# Designing a minibinder against a Corynebacterium GyrI-like protein

Our target was the GyrI-like small molecule binding domain-containing protein from Corynebacterium.

Target sequence: MASFDRVTVPAHTAILVRDTVSPTEMAALTGQALPNLREFLISTGAEPGAARAYILSEPHGTFDVGVGFVVDEQDLPLVEPFAGDTGDDRVELAHFDAMTALVHRHTGPRTELSGAWREFAAEAEAAGEPLGAGSFEELVSDTVTDLYLHLR

Starting binder: SLREYGREIERLMLRKKREFFKAFRAFLRDNSPENKRAFYKGLNEFSEVYAIWAETQRELEALQ

Predicted starting complex, target first:
Amino acid sequence: MASFDRVTVPAHTAILVRDTVSPTEMAALTGQALPNLREFLISTGAEPGAARAYILSEPHGTFDVGVGFVVDEQDLPLVEPFAGDTGDDRVELAHFDAMTALVHRHTGPRTELSGAWREFAAEAEAAGEPLGAGSFEELVSDTVTDLYLHLR
Amino acid sequence: SLREYGREIERLMLRKKREFFKAFRAFLRDNSPENKRAFYKGLNEFSEVYAIWAETQRELEALQ
Repeated sequence: MASFDRVTVPAHTAILVRDTVSPTEMAALTGQALPNLREFLISTGAEPGAARAYILSEPHGTFDVGVGFVVDEQDLPLVEPFAGDTGDDRVELAHFDAMTALVHRHTGPRTELSGAWREFAAEAEAAGEPLGAGSFEELVSDTVTDLYLHLR
Repeated sequence: SLREYGREIERLMLRKKREFFKAFRAFLRDNSPENKRAFYKGLNEFSEVYAIWAETQRELEALQ
């Protein structure tokens, strides 16, 4: 059902708006924050990279998430002055080490993503993949979202 | 002195940073014309003071 590939996600930095949401609320968060965060990046002179939503904590009914954009290393000095800490500012620069992940491309509206994640995780587990902690979505277009599951 | 000037510029930069973040948070929630104007005003003012602060820091480092 859900096909997937194994990939290496290189080390990178993203500027993220942090929140605590349910899985179904994540699509609403991305629709609210991403266009305005994109406008901010362009205003600093940075070129917005990949648009992503990261799941940053283990699930307990809700998740700590970060939604935002990958920022290329040469653009970091343009953005760093404007990033706050992780407290009440809700905007941070987050650094991610390189990792191995599974990726599945979903075509369809974002309302389908809960089901797509469930199928993807089930297929990965059935295939015996050594799933780690964490995951993220990459919003390729309005109808294409790449789902990433981190491996151990 | 350059050190006293540096402390004064840093206080101003931190105040402009706080003002910017207040406007930025409002803009991220709702980009109404009012919030958008406040966002750009805060962005421009902080950017100006940050540049002055950054240059002052380079000058202080050059004294080491």

Every structure and binding effect described here came from computation, and none was measured.

## Side chains along the two binder helices

We began with p.Phe20Val and p.Arg25Pro in the binder's first helix, and the pair was predicted to be harmful. Binder Phe20 had rested against target Phe40 and Phe82, and Arg25 against target Asp89. The variant could not be placed reliably on the target. Valine offers less surface than phenylalanine and proline disrupts helices, so either could have been responsible.

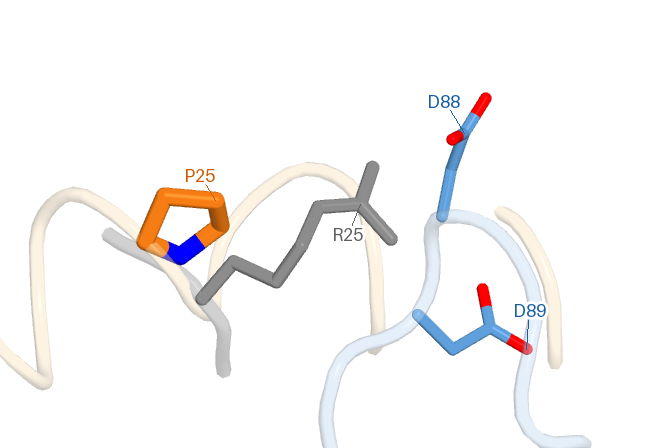
The p.Arg25Pro substitution is overlaid on the earlier pose near target Asp88 and Asp89, with the old side chain gray, the new one orange and target residues blue. These views use one predicted model apiece and draw its polar contacts as dashes; the description keeps to bonds found in a majority of the models.

Step 2, p.Lys36His in the second helix, gave a design predicted to bind more weakly. The lysine had formed a salt bridge with target Glu39, and with histidine the binding mode became uncertain. Histidine is shorter and mostly neutral, which probably made it a poor partner for that carboxylate.

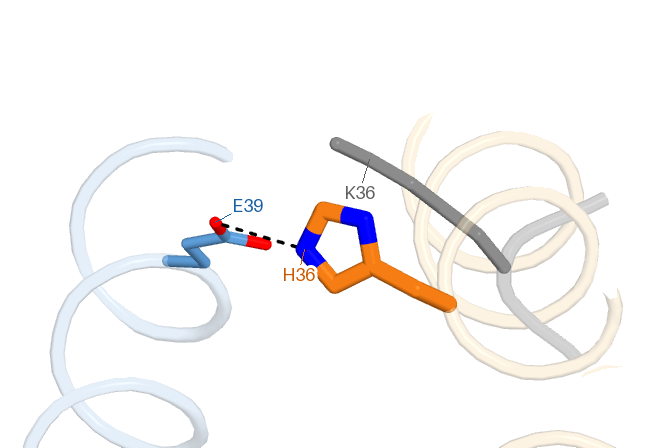
The p.Lys36His substitution is shown with target Glu39.

Weaker binding was also predicted for p.Lys17Val, in step 3. This first-helix lysine had only grazed target Pro81 and Ala83, yet the variant had no dependable pose. Such light contacts hardly explained the result, although valine does remove a charge and is less comfortable in a helix.

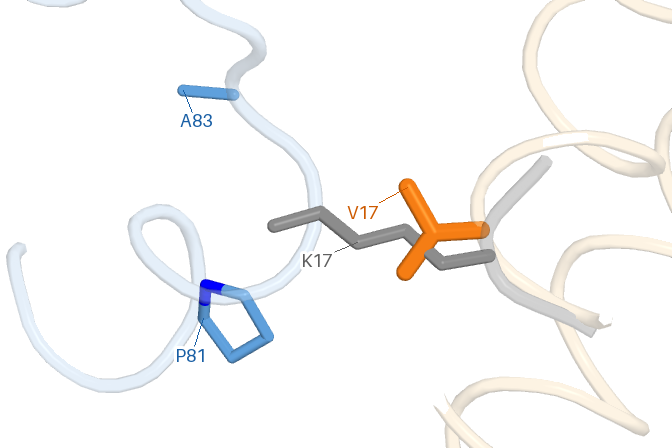
The p.Lys17Val substitution is superimposed on the earlier pose beside target Pro81 and Ala83.

In step 4, p.Phe39Ile was predicted to be harmful. Binder Phe39, in the second helix, had leaned on target Phe40, and without it no trustworthy arrangement emerged. Isoleucine is hydrophobic too, but perhaps its branched shape could not stand in for a flat ring. The starting design remained our template, the design on which substitutions were made.

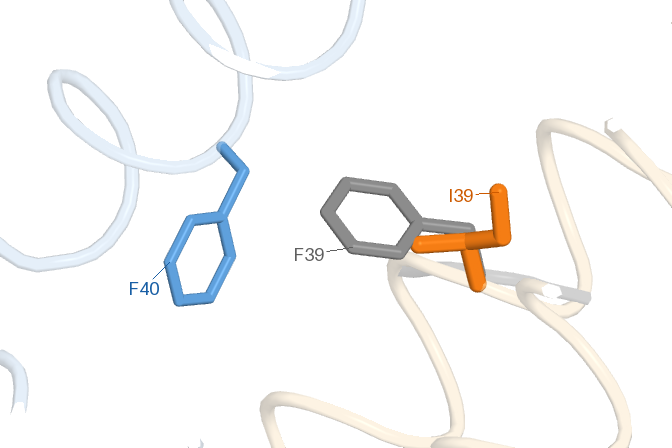
The p.Phe39Ile substitution is laid onto the earlier pose, with target Phe40.

## The first helix and the region around target Asp89

With p.Phe21Met, step 5, the binder was predicted to bind far more tightly. The phenylalanine had lain against target Phe82, Ala83 and Gly84. Methionine kept Gly84 and reached Asp89 and the strand residue Val91. Meanwhile, binder Lys17 gained a hydrogen bond to the backbone of target Pro81, and binder Phe24 met target Leu37. A flexible chain may have followed this surface better than a rigid ring, letting its neighbors settle. This became the template.

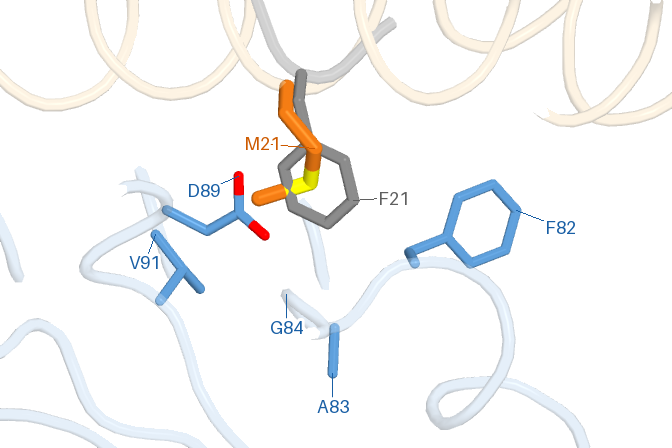
The p.Phe21Met substitution appears among target Phe82, Ala83, Gly84, Asp89 and Val91.

Step 6 introduced p.Arg25Ser one turn along, and it was predicted to weaken binding. In the template, Arg25 formed a salt bridge with target Asp89, whereas serine merely brushed target Arg90. Losing both reach and positive charge was the likely cost, and the arginine stayed.

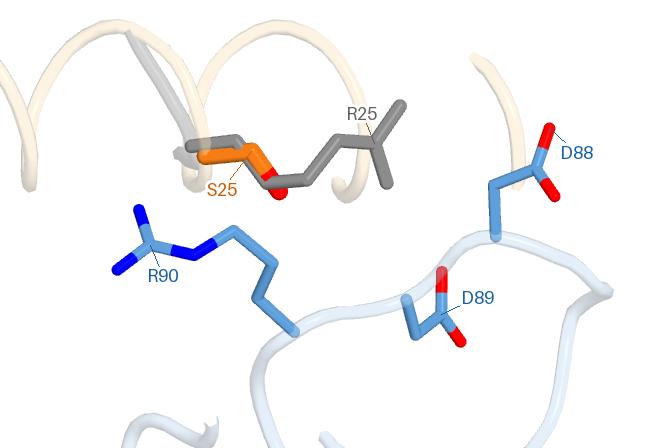
The p.Arg25Ser substitution is shown near target Asp88, Asp89 and Arg90.

## The face opposite target Glu39, Phe40 and Phe82

Step 7 combined p.Asn35Thr with p.Lys36Arg in the second helix, and together they were predicted to be helpful. Binder position 35 had no lasting target contact before or after, while Arg36 preserved the salt bridge to target Glu39. Binder Phe27 lost its contact with that glutamate, and binder Tyr40 its hydrogen bond to target Ser43. Arginine's broad charged group suits a carboxylate, but the contacts did not account for the gain, and neither substitution was tested alone. Both entered the template.

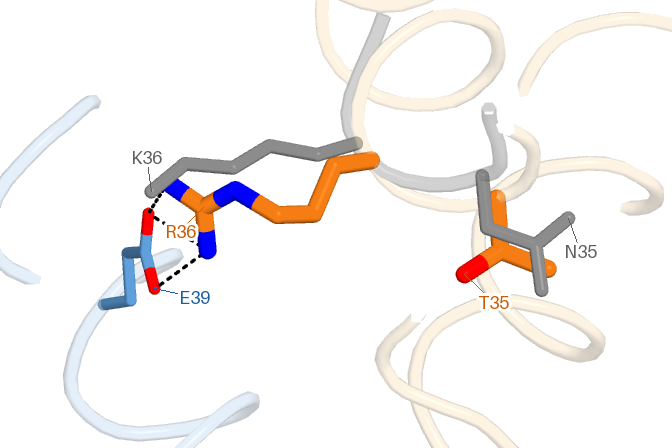
The p.Lys36Arg and p.Asn35Thr substitutions are shown with target Glu39.

Next came p.Tyr40Phe with p.Leu43Val, and step 8 was predicted to bind much more weakly. Binder Tyr40 had both touched target Glu39 and hydrogen-bonded to it, and Leu43 had contacted target Phe82. The variant lacked a reliable pose. It had lost a hydroxyl and shortened a hydrophobic side chain, and this step could not separate those effects.

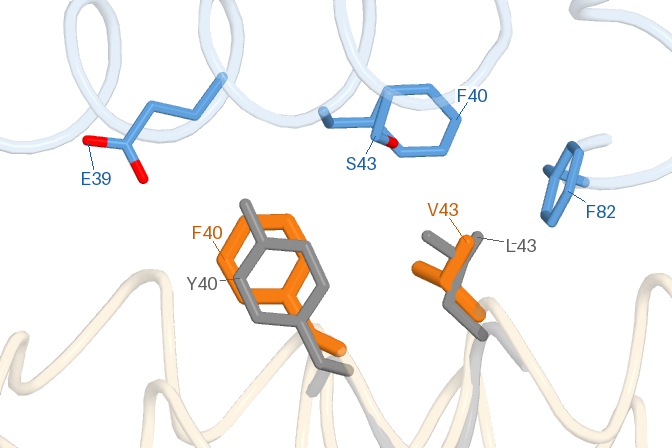
The p.Leu43Val and p.Tyr40Phe substitutions are shown with target Glu39, Phe40, Ser43 and Phe82.

In step 9, p.Phe39Leu was predicted to be very harmful. The template's ring sat against target Phe40, while the leucine variant could not be docked with any certainty. Like isoleucine earlier, leucine suggested that hydrophobicity alone was insufficient here.

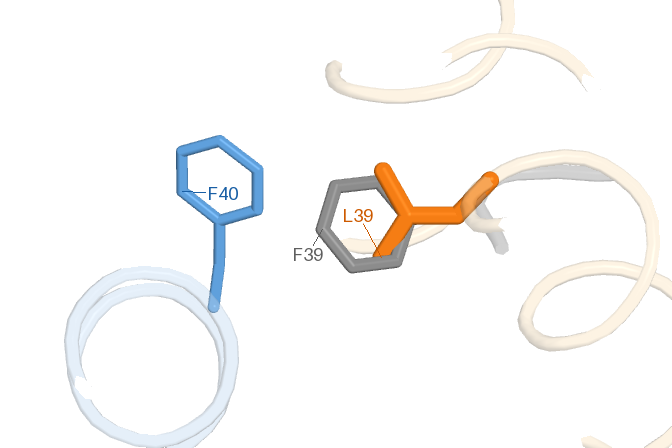
The p.Phe39Leu substitution is shown next to target Phe40.

Much weaker binding was predicted for step 10, p.Tyr40Ala. Alanine had neither the ring that had pressed against target Glu39 nor the hydroxyl that had bonded to it, and the complex was left poorly defined. Was it the ring that mattered, or the hydroxyl?

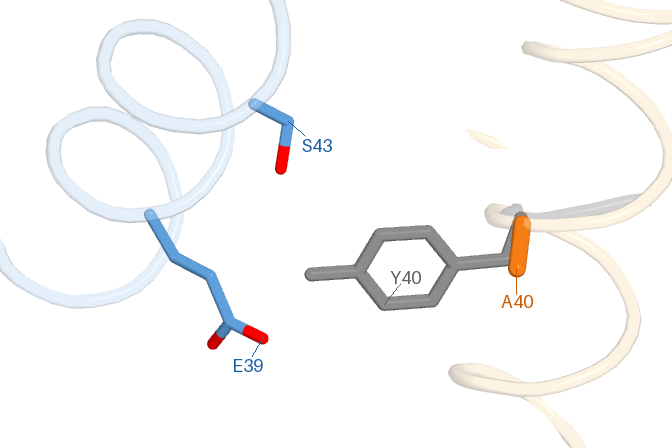
The p.Tyr40Ala substitution is shown with target Glu39 and Ser43.

Step 11 made p.Tyr40Phe on its own, and it was predicted to be strongly harmful. The ring still touched target Glu39, but the hydrogen bond was gone. Over on the first helix, binder Met21 lost its packing with target Gly84, and Arg25 its packing with target Asp89. So the hydroxyl appeared to matter, possibly by helping to position the whole binder. This substitution could also have been enough to explain step 8.

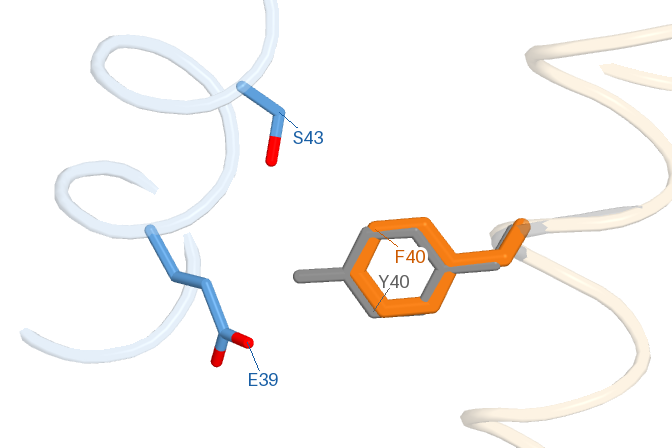
The p.Tyr40Phe substitution is seen beside target Glu39 and Ser43.

The design carrying p.Phe39Glu, step 12, was predicted to bind far more weakly. A carboxylate replaced the ring that had met target Phe40, and no convincing pose remained. An acid was presumably ill suited to a hydrophobic partner with the target's own Glu39 next door.

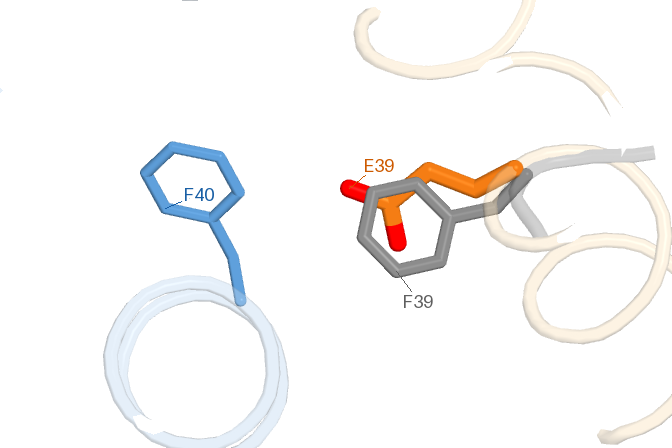
The p.Phe39Glu substitution is overlaid on the earlier pose, with target Phe40.

Step 13 paired p.Arg29Gln with p.Phe39Leu, a combination predicted to be very harmful. At the end of the first helix, Arg29 had skimmed target Gln32, and glutamine skimmed both Gln32 and Asn36. Binder Leu39 still touched target Phe40. Hydrogen bonds even appeared, from the binder's Leu28 backbone, Asn31 and Tyr40 to target Asn36, Glu39 and Ser43, respectively.

However, binder Met21 left target Ala83 and Gly84, and the salt bridge between binder Arg25 and target Asp89 broke. The new bonds evidently did not compensate. Since leucine had already fared badly alone, we could not blame the glutamine.

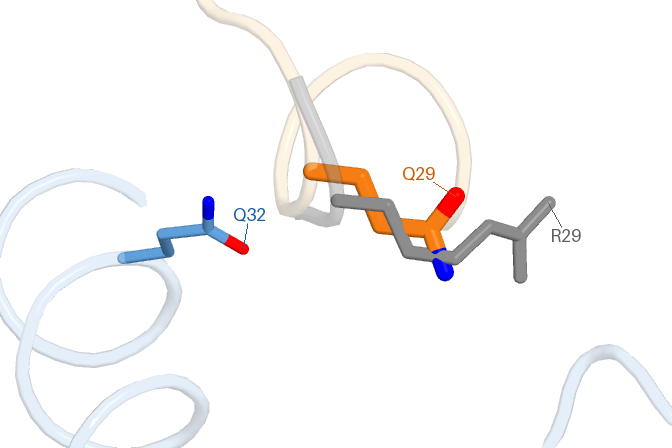
The p.Arg29Gln substitution is shown with target Gln32.

For step 14, p.Tyr40Glu, the prediction was much weaker binding. Unlike tyrosine, the glutamate held no stable contact with the target, and binder Met21 again lost target Ala83 and Gly84. An acid facing target Glu39 would be expected to repel it, besides lacking tyrosine's ability to donate a hydrogen bond.

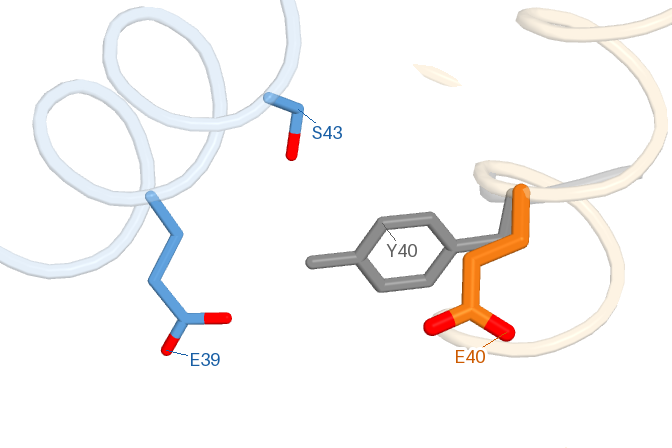
The p.Tyr40Glu substitution is shown near target Glu39 and Ser43.

Step 15 brought together p.Asp30Glu and p.Phe39Tyr, and they were predicted to do considerable harm. Binder Asp30, in the loop between the helices, had only just reached target Gln32 and Asn36, while binder Phe39 had packed against target Phe40. The variant's placement was unresolved. The added hydroxyl may have been hard to accommodate, but the longer loop residue could also have contributed.

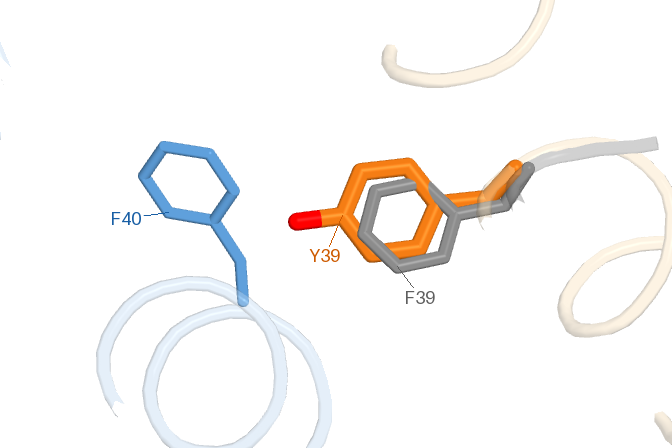
The p.Phe39Tyr substitution is superimposed on the earlier pose beside target Phe40.

With p.Phe27Gly and p.Phe46Met, step 16 was predicted to bind far more weakly. Binder Phe27 had lain against target Asn36 and hydrogen-bonded to it through the backbone, and Phe46, on the second helix, had covered target Pro81 and Phe82. No credible pose survived the loss of both rings. Glycine can also loosen a helix, so the cause was ambiguous. The template was still the design from step 7.

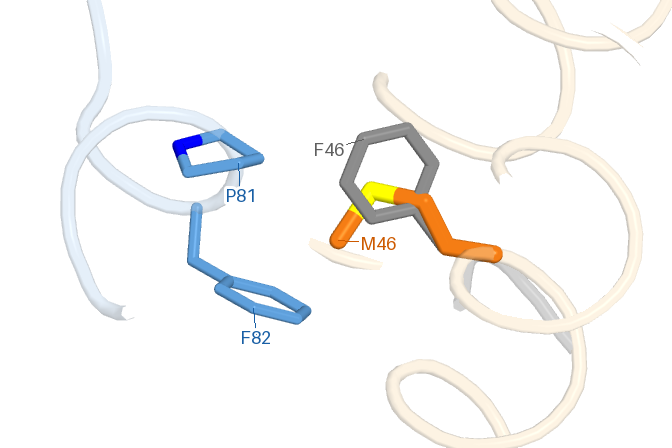
The p.Phe46Met substitution is laid onto the earlier pose, with target Pro81 and Phe82.

## The rim and center of the interface

In step 17, p.Met13Lys was predicted to tighten binding. Neither residue at this first-helix position kept a steady contact with the target. A turn away, though, binder Lys17 gained packing against target Phe82 and a salt bridge with target Asp85. The effect seemed indirect: extra positive charge may have suited this acidic target or nudged Lys17 into place. The substitution joined the template.

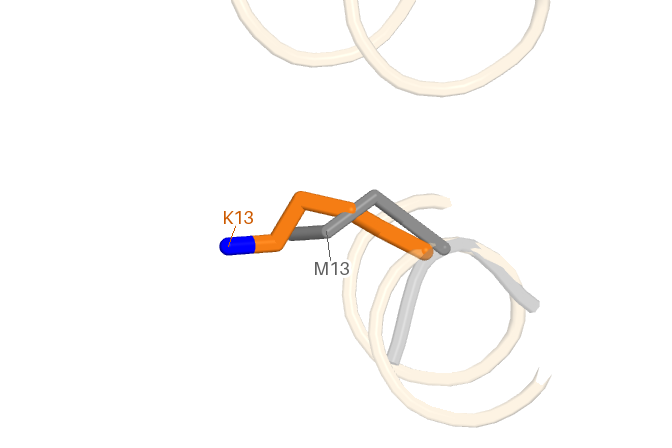
The p.Met13Lys substitution is shown, with no target residue near enough to be drawn.

Step 18, p.Arg36Met, was predicted to be severely harmful. The salt bridge with target Glu39 disappeared, methionine found no lasting partner, and the binder adopted a different pose. Methionine is long but uncharged, so together with the histidine result this pointed to positive charge as the important feature. Arg36 was retained.

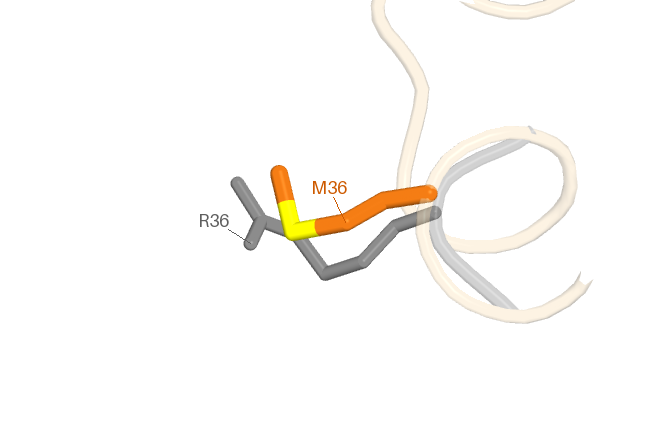
The p.Arg36Met substitution is shown with the old binder laid onto the new pose and no target residue close enough to draw.

In step 19, p.Leu43Phe produced a design predicted to bind more tightly. This second-helix leucine had contacted only target Phe82. Phenylalanine kept that contact and added target Phe40, Ser43 and Thr44. The larger ring probably filled space between the target's two phenylalanines, and it was carried forward.

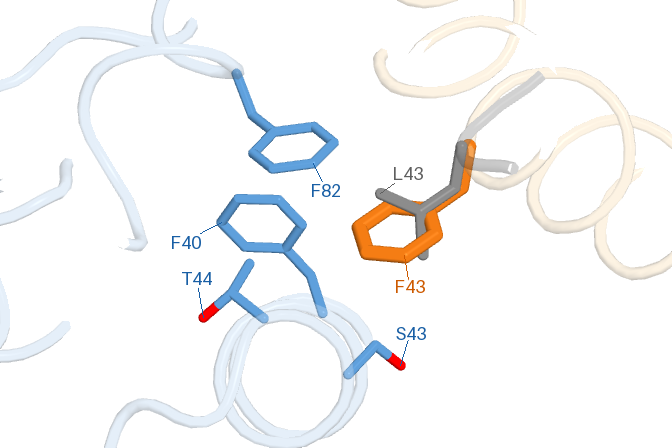
The p.Leu43Phe substitution appears among target Phe40, Ser43, Thr44 and Phe82.

## The interface as a whole

The design from step 19 was the best overall, carrying p.Met13Lys, p.Phe21Met, p.Asn35Thr, p.Lys36Arg and p.Leu43Phe. It was predicted to bind far more tightly than the starting binder, and its interface was modelled with confidence.

Final binder: SLREYGREIERLKLRKKREFMKAFRAFLRDNSPETRRAFYKGFNEFSEVYAIWAETQRELEALQ

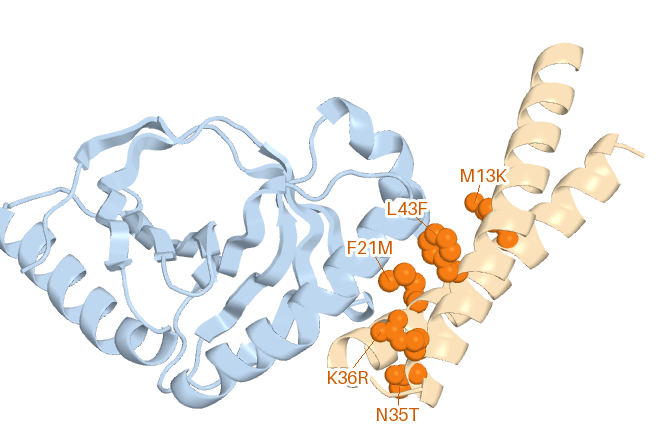
The whole final complex is shown with the target pale blue, the binder pale orange and the side chains that differ from the start as orange spheres.

So what did this target want? The predictions favored hydrophobic, largely aromatic cover for target Phe40 and Phe82. Binder Phe20 and Phe43 touched both, while Phe24 and Phe39 met target Phe40. No replacement tried at binder position 39 matched phenylalanine, whereas position 21, by target Gly84 and Asp89, preferred flexible methionine. Binder Phe46 and Tyr50 covered target Pro81, and Phe27, Leu28 and Asn31 gathered around target Asn36, although none of these five was tested individually.

Around that core, the predictions favored long, positively charged binder residues facing the target's acids: Lys17 for Asp85, Arg25 for Asp89, and arginine or lysine at position 36 for Glu39. Target Glu39 was also best served by binder Tyr40, hydroxyl included, and lysine at binder position 13 helped without a steady contact of its own.

The predictions argued against removing those charges or that hydroxyl, replacing binder Phe39 with an aliphatic side chain, and putting acids at binder positions 39 or 40, opposite target Phe40 and Glu39.